A nanobody against a bacterial putative pterin-4-alpha-carbinolamine dehydratase

The site on this putative pterin-4-alpha-carbinolamine dehydratase posed a mixed chemical problem. A strand, a loop and neighboring helices placed aromatic and aliphatic side chains among charged groups and exposed backbone, so a binder had to cover nonpolar surface while satisfying polar partners.

Target sequence: MNLAEKHCVPCRGGVPPLKGEALEQMKAQVPGWQVVDEHHLARTHTFPDFRTALDFVNRVGAIAEAEGHHPDVYLSWGKAEVRIWTHKINGLTESDFILAAKIDGLSR

Starting nanobody sequence: EVQLVESGGGLVQAGGSLRLFCAASGFTVSDRAMAWLRQAPGKRREWVAYILSDGFTNYADSVRDRFTISRDNAKNTVSLQMNSLKPEDTAIYFCAAPGGPSPGFSVPYDYLAHWGQGTQVTVSS

Here is the predicted structure of the unmutated complex.
């Protein structure tokens, strides 16, 4: 089952963050996202204007609400940056990659 | 399989008009956003106009009030009417679309998965 077909689960804490080879295997499934400091995923999109950037952010929000797993989002005129990590462990879990893959599904 | 094919480019004198067409196959043009972009020699590709699935349109400031994007659902085409052409409008014009249906949508540049071959527009002074 690929990442976009899975669902995010709440992190209960005490789970180690994804690092090293496990992290790289997950990243291979979301190649458009940057892994920053083995801590968070980031992806920036550009748009023709503010309206189209806002529409994208609203769709990201709908996915996040449906999954119960939420990103940080930075919206400006013609631009949106999305950052994803699991706050309870201050790092990356499978759910972060699941959310990234579902957001990528908006291009489909 | 998705294809986009542009037509209607050519050489025109400043002040003239052209109409570009983008014929789509493999999807319905009303199911997703459609966009026109252009690339002048030595410049980055830039947004020209878009039309969303709900019919909302917008334009780059440089072409506002001179260019009109529209679609014809019966012919499954999108067109760009270009009036009052200027030499700075000289570029290759591309029709583009996102990879799948995206209800009501936005058009991030990197989600434009389908592109036509481009059609050259040359505006002489």
């Amino acid at each position: 089952m690929n990442l976009a077909e899975k669902h995010c689960v709440p992190c209960r804490g005490g789970v180690p963050p994804l690092k090293g080879e496990a992290l790289e295997q997950m990243k291979a499934q979301v190649p458009g996202w940057q892994v920053v400091d083995e801590h968070h995923l980031a992806r920036t999109h550009t748009f023709p204007d503010f309206r189209t950037a806002l529409d994208f952010v609203n769709r990201v929000g709908a996915i996040a609400e449906a999954e119960g797993h939420h990103p940080d989002v930075y919206l400006s005129w013609g631009k949106a940056e999305v950052r994803i990590w699991t706050h309870k462990i201050n790092g990356l879990t499978e759910s972060d990659f699941i959310l990234a893959a579902k957001i990528d599904g908006l291009s489909r | 399989e998705v294809q986009l094919v542009e037509s209607g480019g050519g050489l025109v004198q400043a002040g003239g008009s052209l109409r570009l067409f983008c014929a789509a196959s493999g999807f319905t043009v009303s199911d997703r956003a459609m966009a026109w972009l252009r690339q002048a020699p030595g410049k980055r590709r830039e947004w020209v106009a878009y039309i969303l699935s709900d019919g909302f349109t917008n334009y780059a400031d440089s072409v506002r009030d001179r260019f009109t994007i529209s679609r014809d659902n019966a012919k499954n085409t999108v067109s760009l009417q270009m009036n009052s052409l200027k030499p700075e409008d000289t570029a290759i014009y591309f029709c583009a679309a996102p990879g799948g249906p995206s209800p009501g949508f936005s058009v991030p540049y990197d989600y434009l998965a389908h592109w036509g071959q481009g059609t050259q527009v040359t505006v002489s002074s």

All structures and binding outcomes described here were computed rather than measured. Residues are numbered sequentially along each chain, not by an antibody scheme. Each variant was made from, and compared with, the working design, meaning the best design up to that point.

The first variant combined F56E in CDR2 with P108N and Y111R in CDR3. Binder Phe56 had rested against target Arg51, Pro108 against target His45, Phe47 and Phe56, and Tyr111 against target His45, Phe56, Leu106 and Ser107. The predicted hold on the target was weaker, and no reliable pose emerged. Polar groups may have suited the aromatic patch poorly, although no single replacement could be blamed.

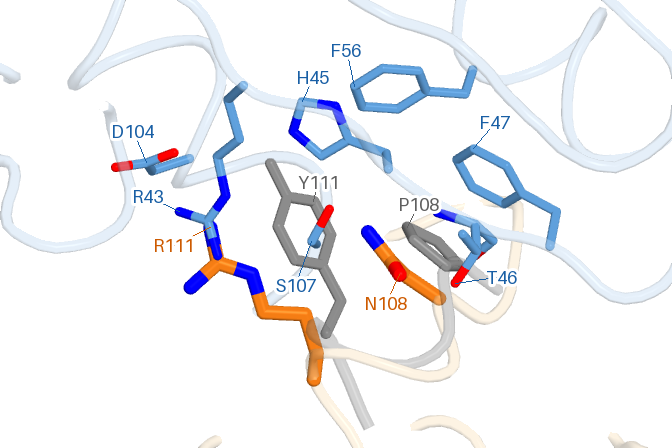
Y111R and P108N near target His45, Phe47 and Phe56, with old side chains gray, new ones orange and target residues blue. Dashes in these pictures mark polar contacts in a single prediction; the description keeps to bonds found in a majority of the models.

Next came D54I, F56Q and G99M. Binder Asp54 had grazed target Arg51, which binder Phe56 also contacted, while Gly99 shared a backbone hydrogen bond with target Ser107. Modelled engagement waned. Without a dependable structure, effects near Arg51 could not be separated from the cost of replacing a flexible glycine.

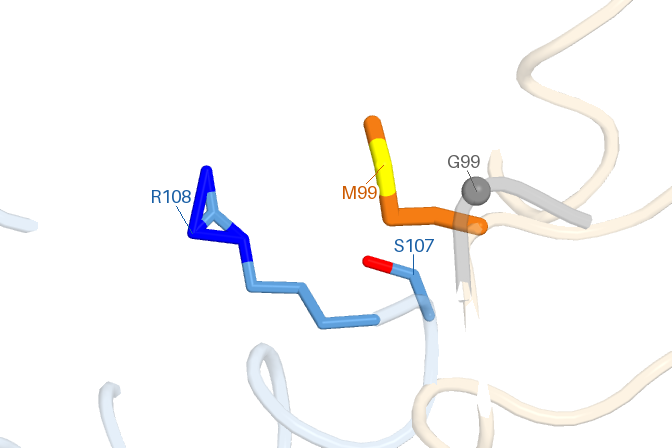
G99M laid onto the earlier design's pose, beside target Ser107 and Arg108.

Y111N alone replaced the ring lying against target His45, Phe56, Leu106 and Ser107. The computed verdict was an impaired binder. Its placement was uncertain, but asparagine was probably too small and polar to cover this surface.

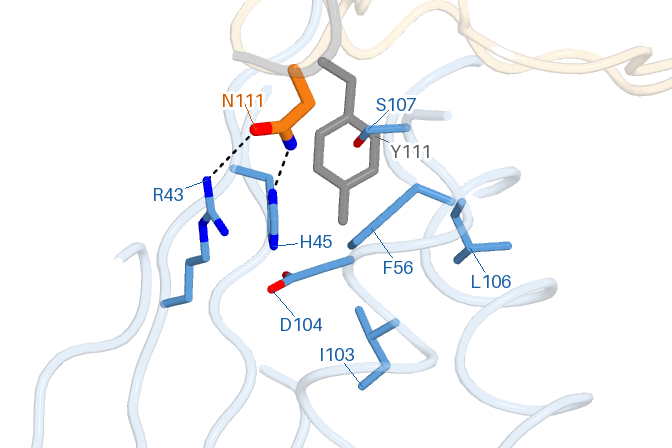
Y111N among target His45, Phe56, Leu106 and Ser107.

Another variant joined N58F, P108S and Y111A. Binder Asn58 had hydrogen-bonded to target Asp49, while Pro108 and Tyr111 shared target His45 and Phe56. The working design was predicted to remain the better binder. No trustworthy pose was found; losing a polar partner and shrinking two packing residues could each have contributed.

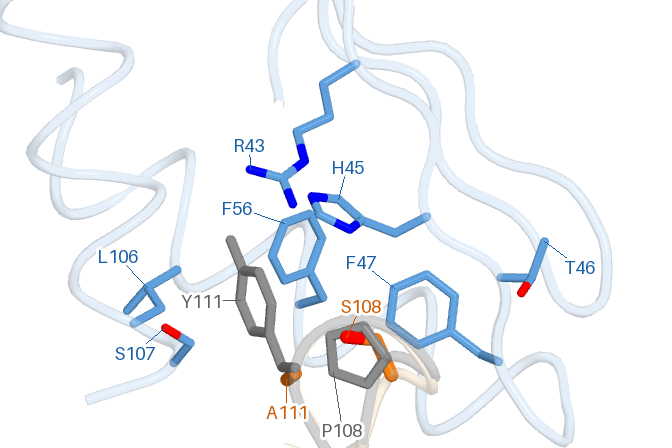
Y111A and P108S laid onto the earlier design's pose, near target His45, Phe47 and Phe56.

V107T put a hydroxyl in place of a methyl on a CDR3 residue that only brushed target Phe47. It weakened predicted binding and left the pose unresolved. So marginal a contact did not explain the loss.

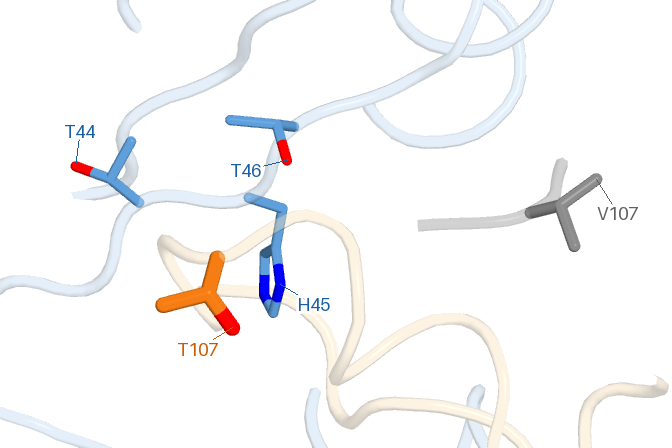
V107T laid onto the earlier design's pose, beside target Thr44, His45 and Thr46.

Y50V replaced a CDR2 tyrosine that lay across target Pro48, Asp49 and Thr52 and hydrogen-bonded to Asp49. Computationally, the variant bound comparably to the working design, and it was not retained. Valine kept only the Pro48 contact. Elsewhere, binder Pro101 gained a backbone hydrogen bond to target Ser107, while binder Asp110 lost its hydrogen bond to His45 and Tyr111 its packing against Ser107. The tyrosine's extra contacts appeared dispensable, or were offset by this rearrangement.

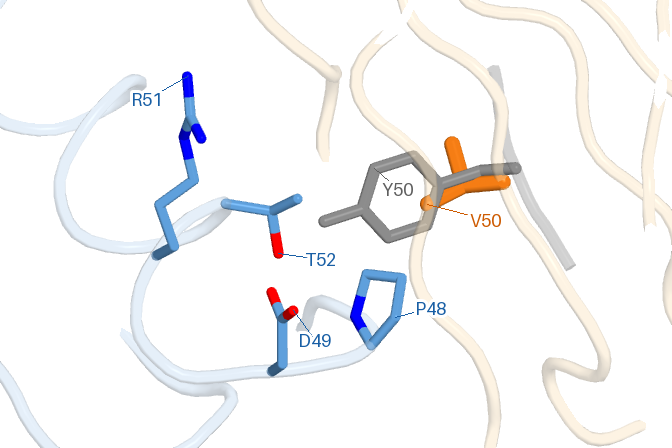
Y50V beside target Pro48, Asp49, Arg51 and Thr52.

N58F, P108N and D110A were then combined. Binder Asn58 had bonded to target Asp49, Pro108 had occupied the aromatic patch, and Asp110 had formed a salt bridge with target Arg43 while touching and hydrogen-bonding to His45. The modelled grip was weaker, with no credible pose. Both polar and nonpolar contacts may have suffered.

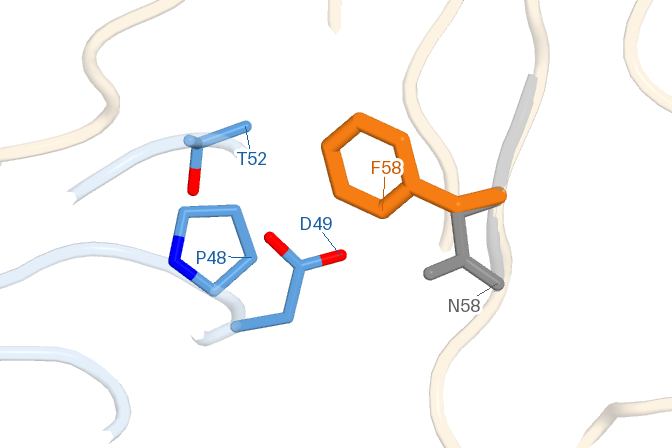
N58F laid onto the earlier design's pose, near target Pro48, Asp49 and Thr52.

D110A by itself removed the carboxylate facing target Arg43 and His45. Predicted engagement diminished. The new contacts could not be established, but the result suggested that this position needed a side chain able to make polar bonds with the target strand.

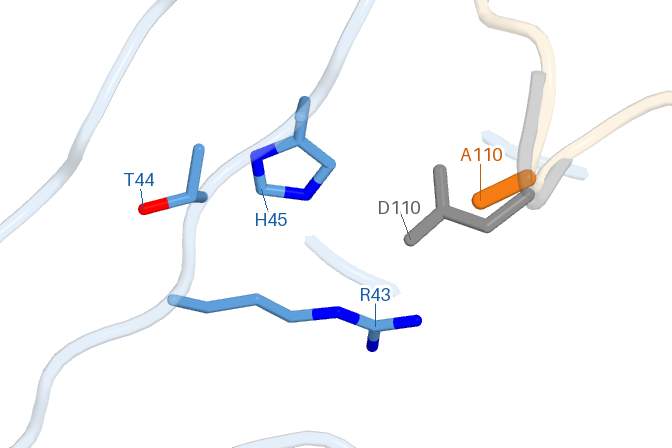
D110A beside target Arg43, Thr44 and His45.

F105P exchanged a CDR3 phenylalanine that lightly touched target Asp55 and Arg59. The variant was judged a poorer binder in the calculation, and its pose was uncertain. Proline may have constrained the loop unfavorably or supplied too little nonpolar reach.

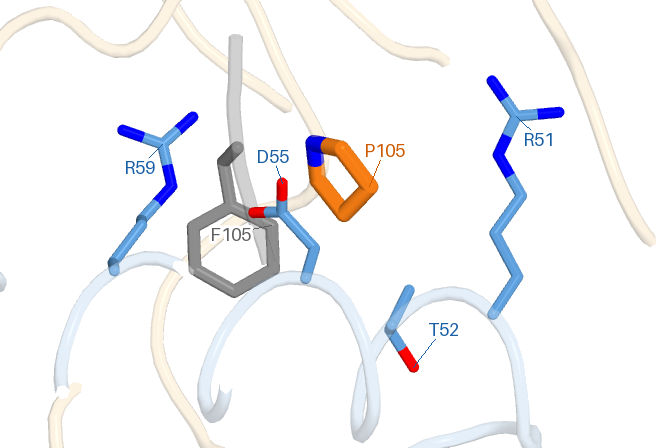
F105P near target Arg51, Thr52, Asp55 and Arg59.

P108M altered the proline seated against target His45, Phe47 and Phe56. The working design was expected to bind better than this variant, which could not be placed reliably. Because methionine is also nonpolar, proline's compact shape or backbone restraint probably mattered.

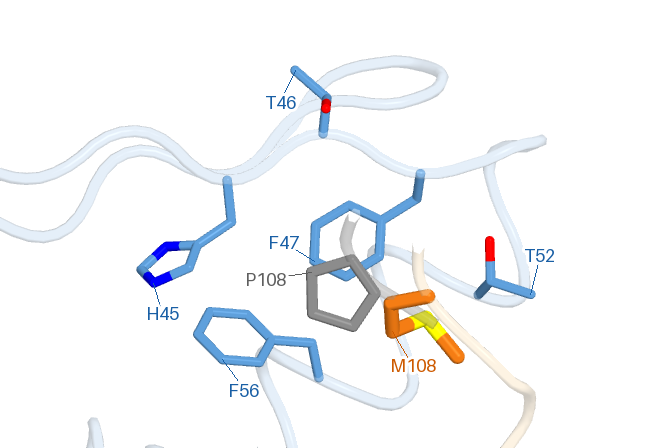
P108M among target His45, Phe47 and Phe56.

D110E added one methylene to the acidic side chain that had paired with target Arg43 and His45. It greatly improved predicted binding, and the variant became the working design. Glu110 packed against target His45 and Thr46 and hydrogen-bonded to both the backbone and side chain of Thr46, giving up the salt bridge and the His45 hydrogen bond. Binder Pro101 gained a backbone hydrogen bond to target Ser107, and Tyr111 shifted its packing from target Ser107 to Ile103. The longer reach apparently let the carboxylate find better partners at Thr46.

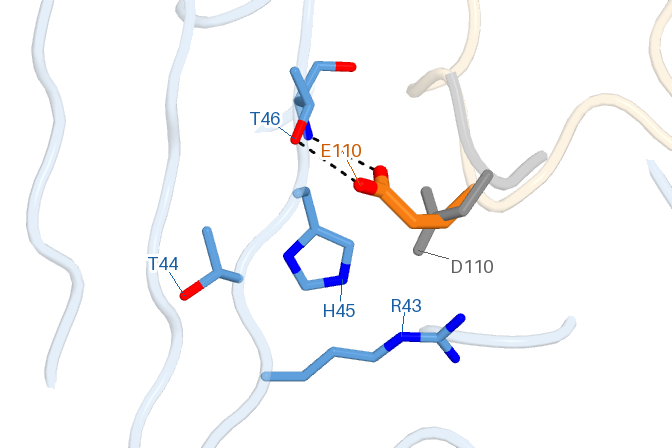
D110E alongside target Arg43, Thr44, His45 and Thr46.

S53T, G104N and S106L were added to that background. Binder Ser53 had no persistent target contact, Gly104 had skimmed target Arg51 and Asp55, and Ser106 had rested on target Thr52. In the model, the variant compared favorably with the working design, and all three replacements were carried forward. Thr53 still lacked steady contact, Asn104 grazed target Asp55 and Arg59, and Leu106 spanned target Pro48 and Thr52. Binder Phe105 gained packing against target Phe56, Tyr111 left target Ile103 for Arg43 and Ser107, and Pro101 lost its hydrogen bond. Added nonpolar coverage was a plausible cause, although no replacement was tested alone.

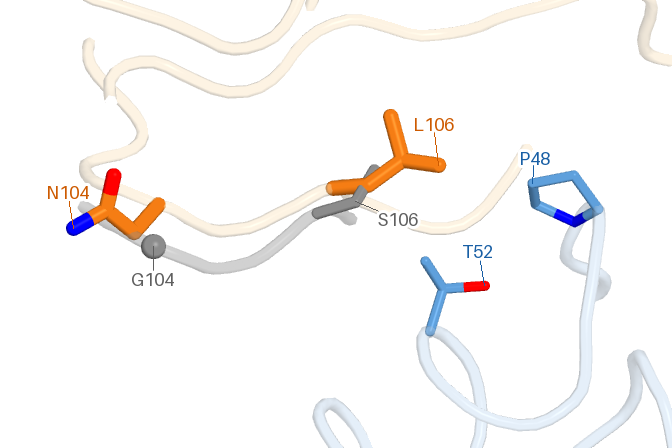
S106L and G104N with target Pro48 and Thr52.

The following variant carried N58K, P98L and Y109F. Binder Asn58 had hydrogen-bonded to target Asp49, Pro98 had just reached target Ser107, and Tyr109 had paired backbone to backbone with target Thr46. The predicted hold was far weaker, and no dependable pose remained. The old contacts did not readily explain so large a loss, since lysine could complement aspartate and phenylalanine keeps the same backbone. Altered loop shape was one possibility.

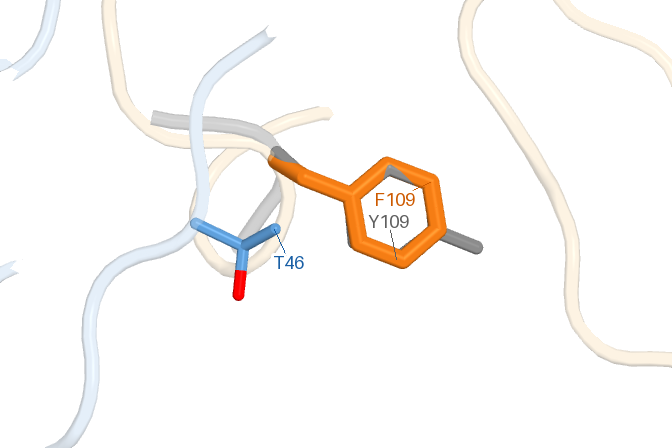
Y109F beside target Thr46.

F105L replaced a ring that by now lay against target Asp55, Phe56, Arg59 and Leu106. Computed engagement persisted essentially unchanged, and phenylalanine was kept. Leucine preserved all but the last of these contacts, suggesting that nonpolar bulk sufficed without aromaticity.

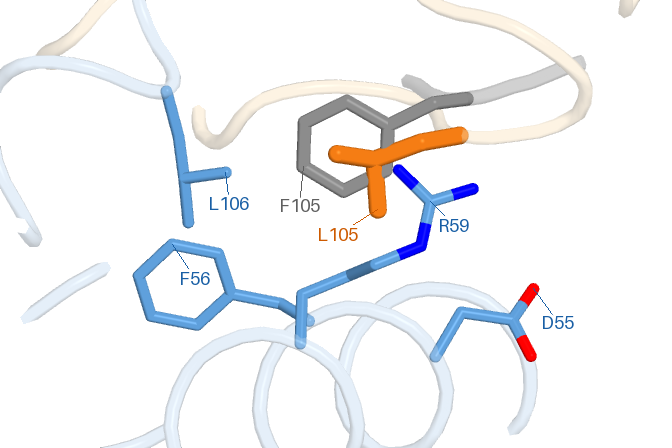
F105L among target Asp55, Phe56, Arg59 and Leu106.

Y111F removed the hydroxyl from a tyrosine that contacted target Arg43, His45, Phe56, Asp104 and Ser107 and hydrogen-bonded to His45 and Asp104. The prediction was a roughly equivalent binder, so the working design stood. Phenylalanine lost both hydrogen bonds but kept the packing and added target Leu106, implying that surface coverage mattered more than the hydroxyl.

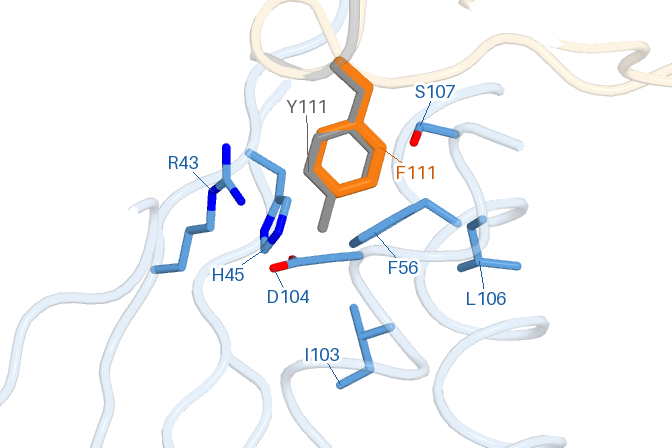
Y111F among target Arg43, His45, Phe56, Asp104, Leu106 and Ser107.

Y111M exchanged that same tyrosine, with the same partners, for a flexible thioether side chain. The variant was expected to match the working design approximately and was not adopted. Methionine lay against target Phe56, Ile103 and Ser107, while binder Val107 gained contact with target Ser107 and Glu110 a backbone hydrogen bond to target Arg43. A large nonpolar residue seemed sufficient here, perhaps helped by these adjustments.

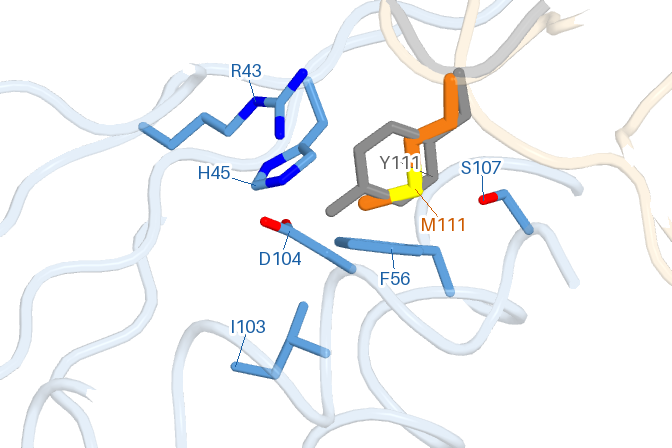
Y111M among target His45, Phe56, Ile103 and Ser107.

The best design overall carried S53T, G104N, S106L and D110E. It was predicted to bind far better than the starting nanobody, with a confidently modelled interface.

Final sequence: EVQLVESGGGLVQAGGSLRLFCAASGFTVSDRAMAWLRQAPGKRREWVAYILTDGFTNYADSVRDRFTISRDNAKNTVSLQMNSLKPEDTAIYFCAAPGGPSPNFLVPYEYLAHWGQGTQVTVSS

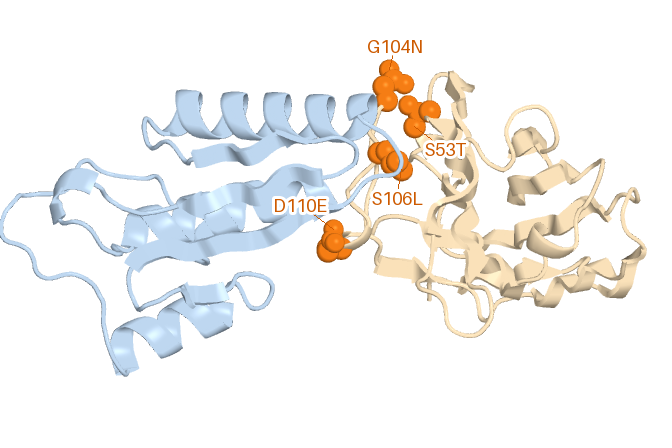
The final complex, with the target pale blue, the binder pale orange and side chains that differ from the start as orange spheres.

The predictions favored an interface carried mainly by CDR3. The clearest preference was glutamate at binder position 110, bonding to target Thr46 beside the backbone pairing made by binder Tyr109. Around target Phe56, they favored a compact proline at binder position 108, phenylalanine or leucine at 105, and tyrosine, phenylalanine or methionine at 111. Binder Leu106 suited target Pro48 and Thr52, though its benefit was seen only together with Thr53 and Asn104. Outside CDR3, binder Trp47 covered target Phe47 and Pro48, binder Phe56 met target Arg51, and binder Tyr50 and Asn58 bonded to target Asp49; of these, only position 50 was varied alone, and it tolerated valine. The predictions argued against alanine at binder position 110, asparagine at 111, methionine at 108, proline at 105 and threonine at 107.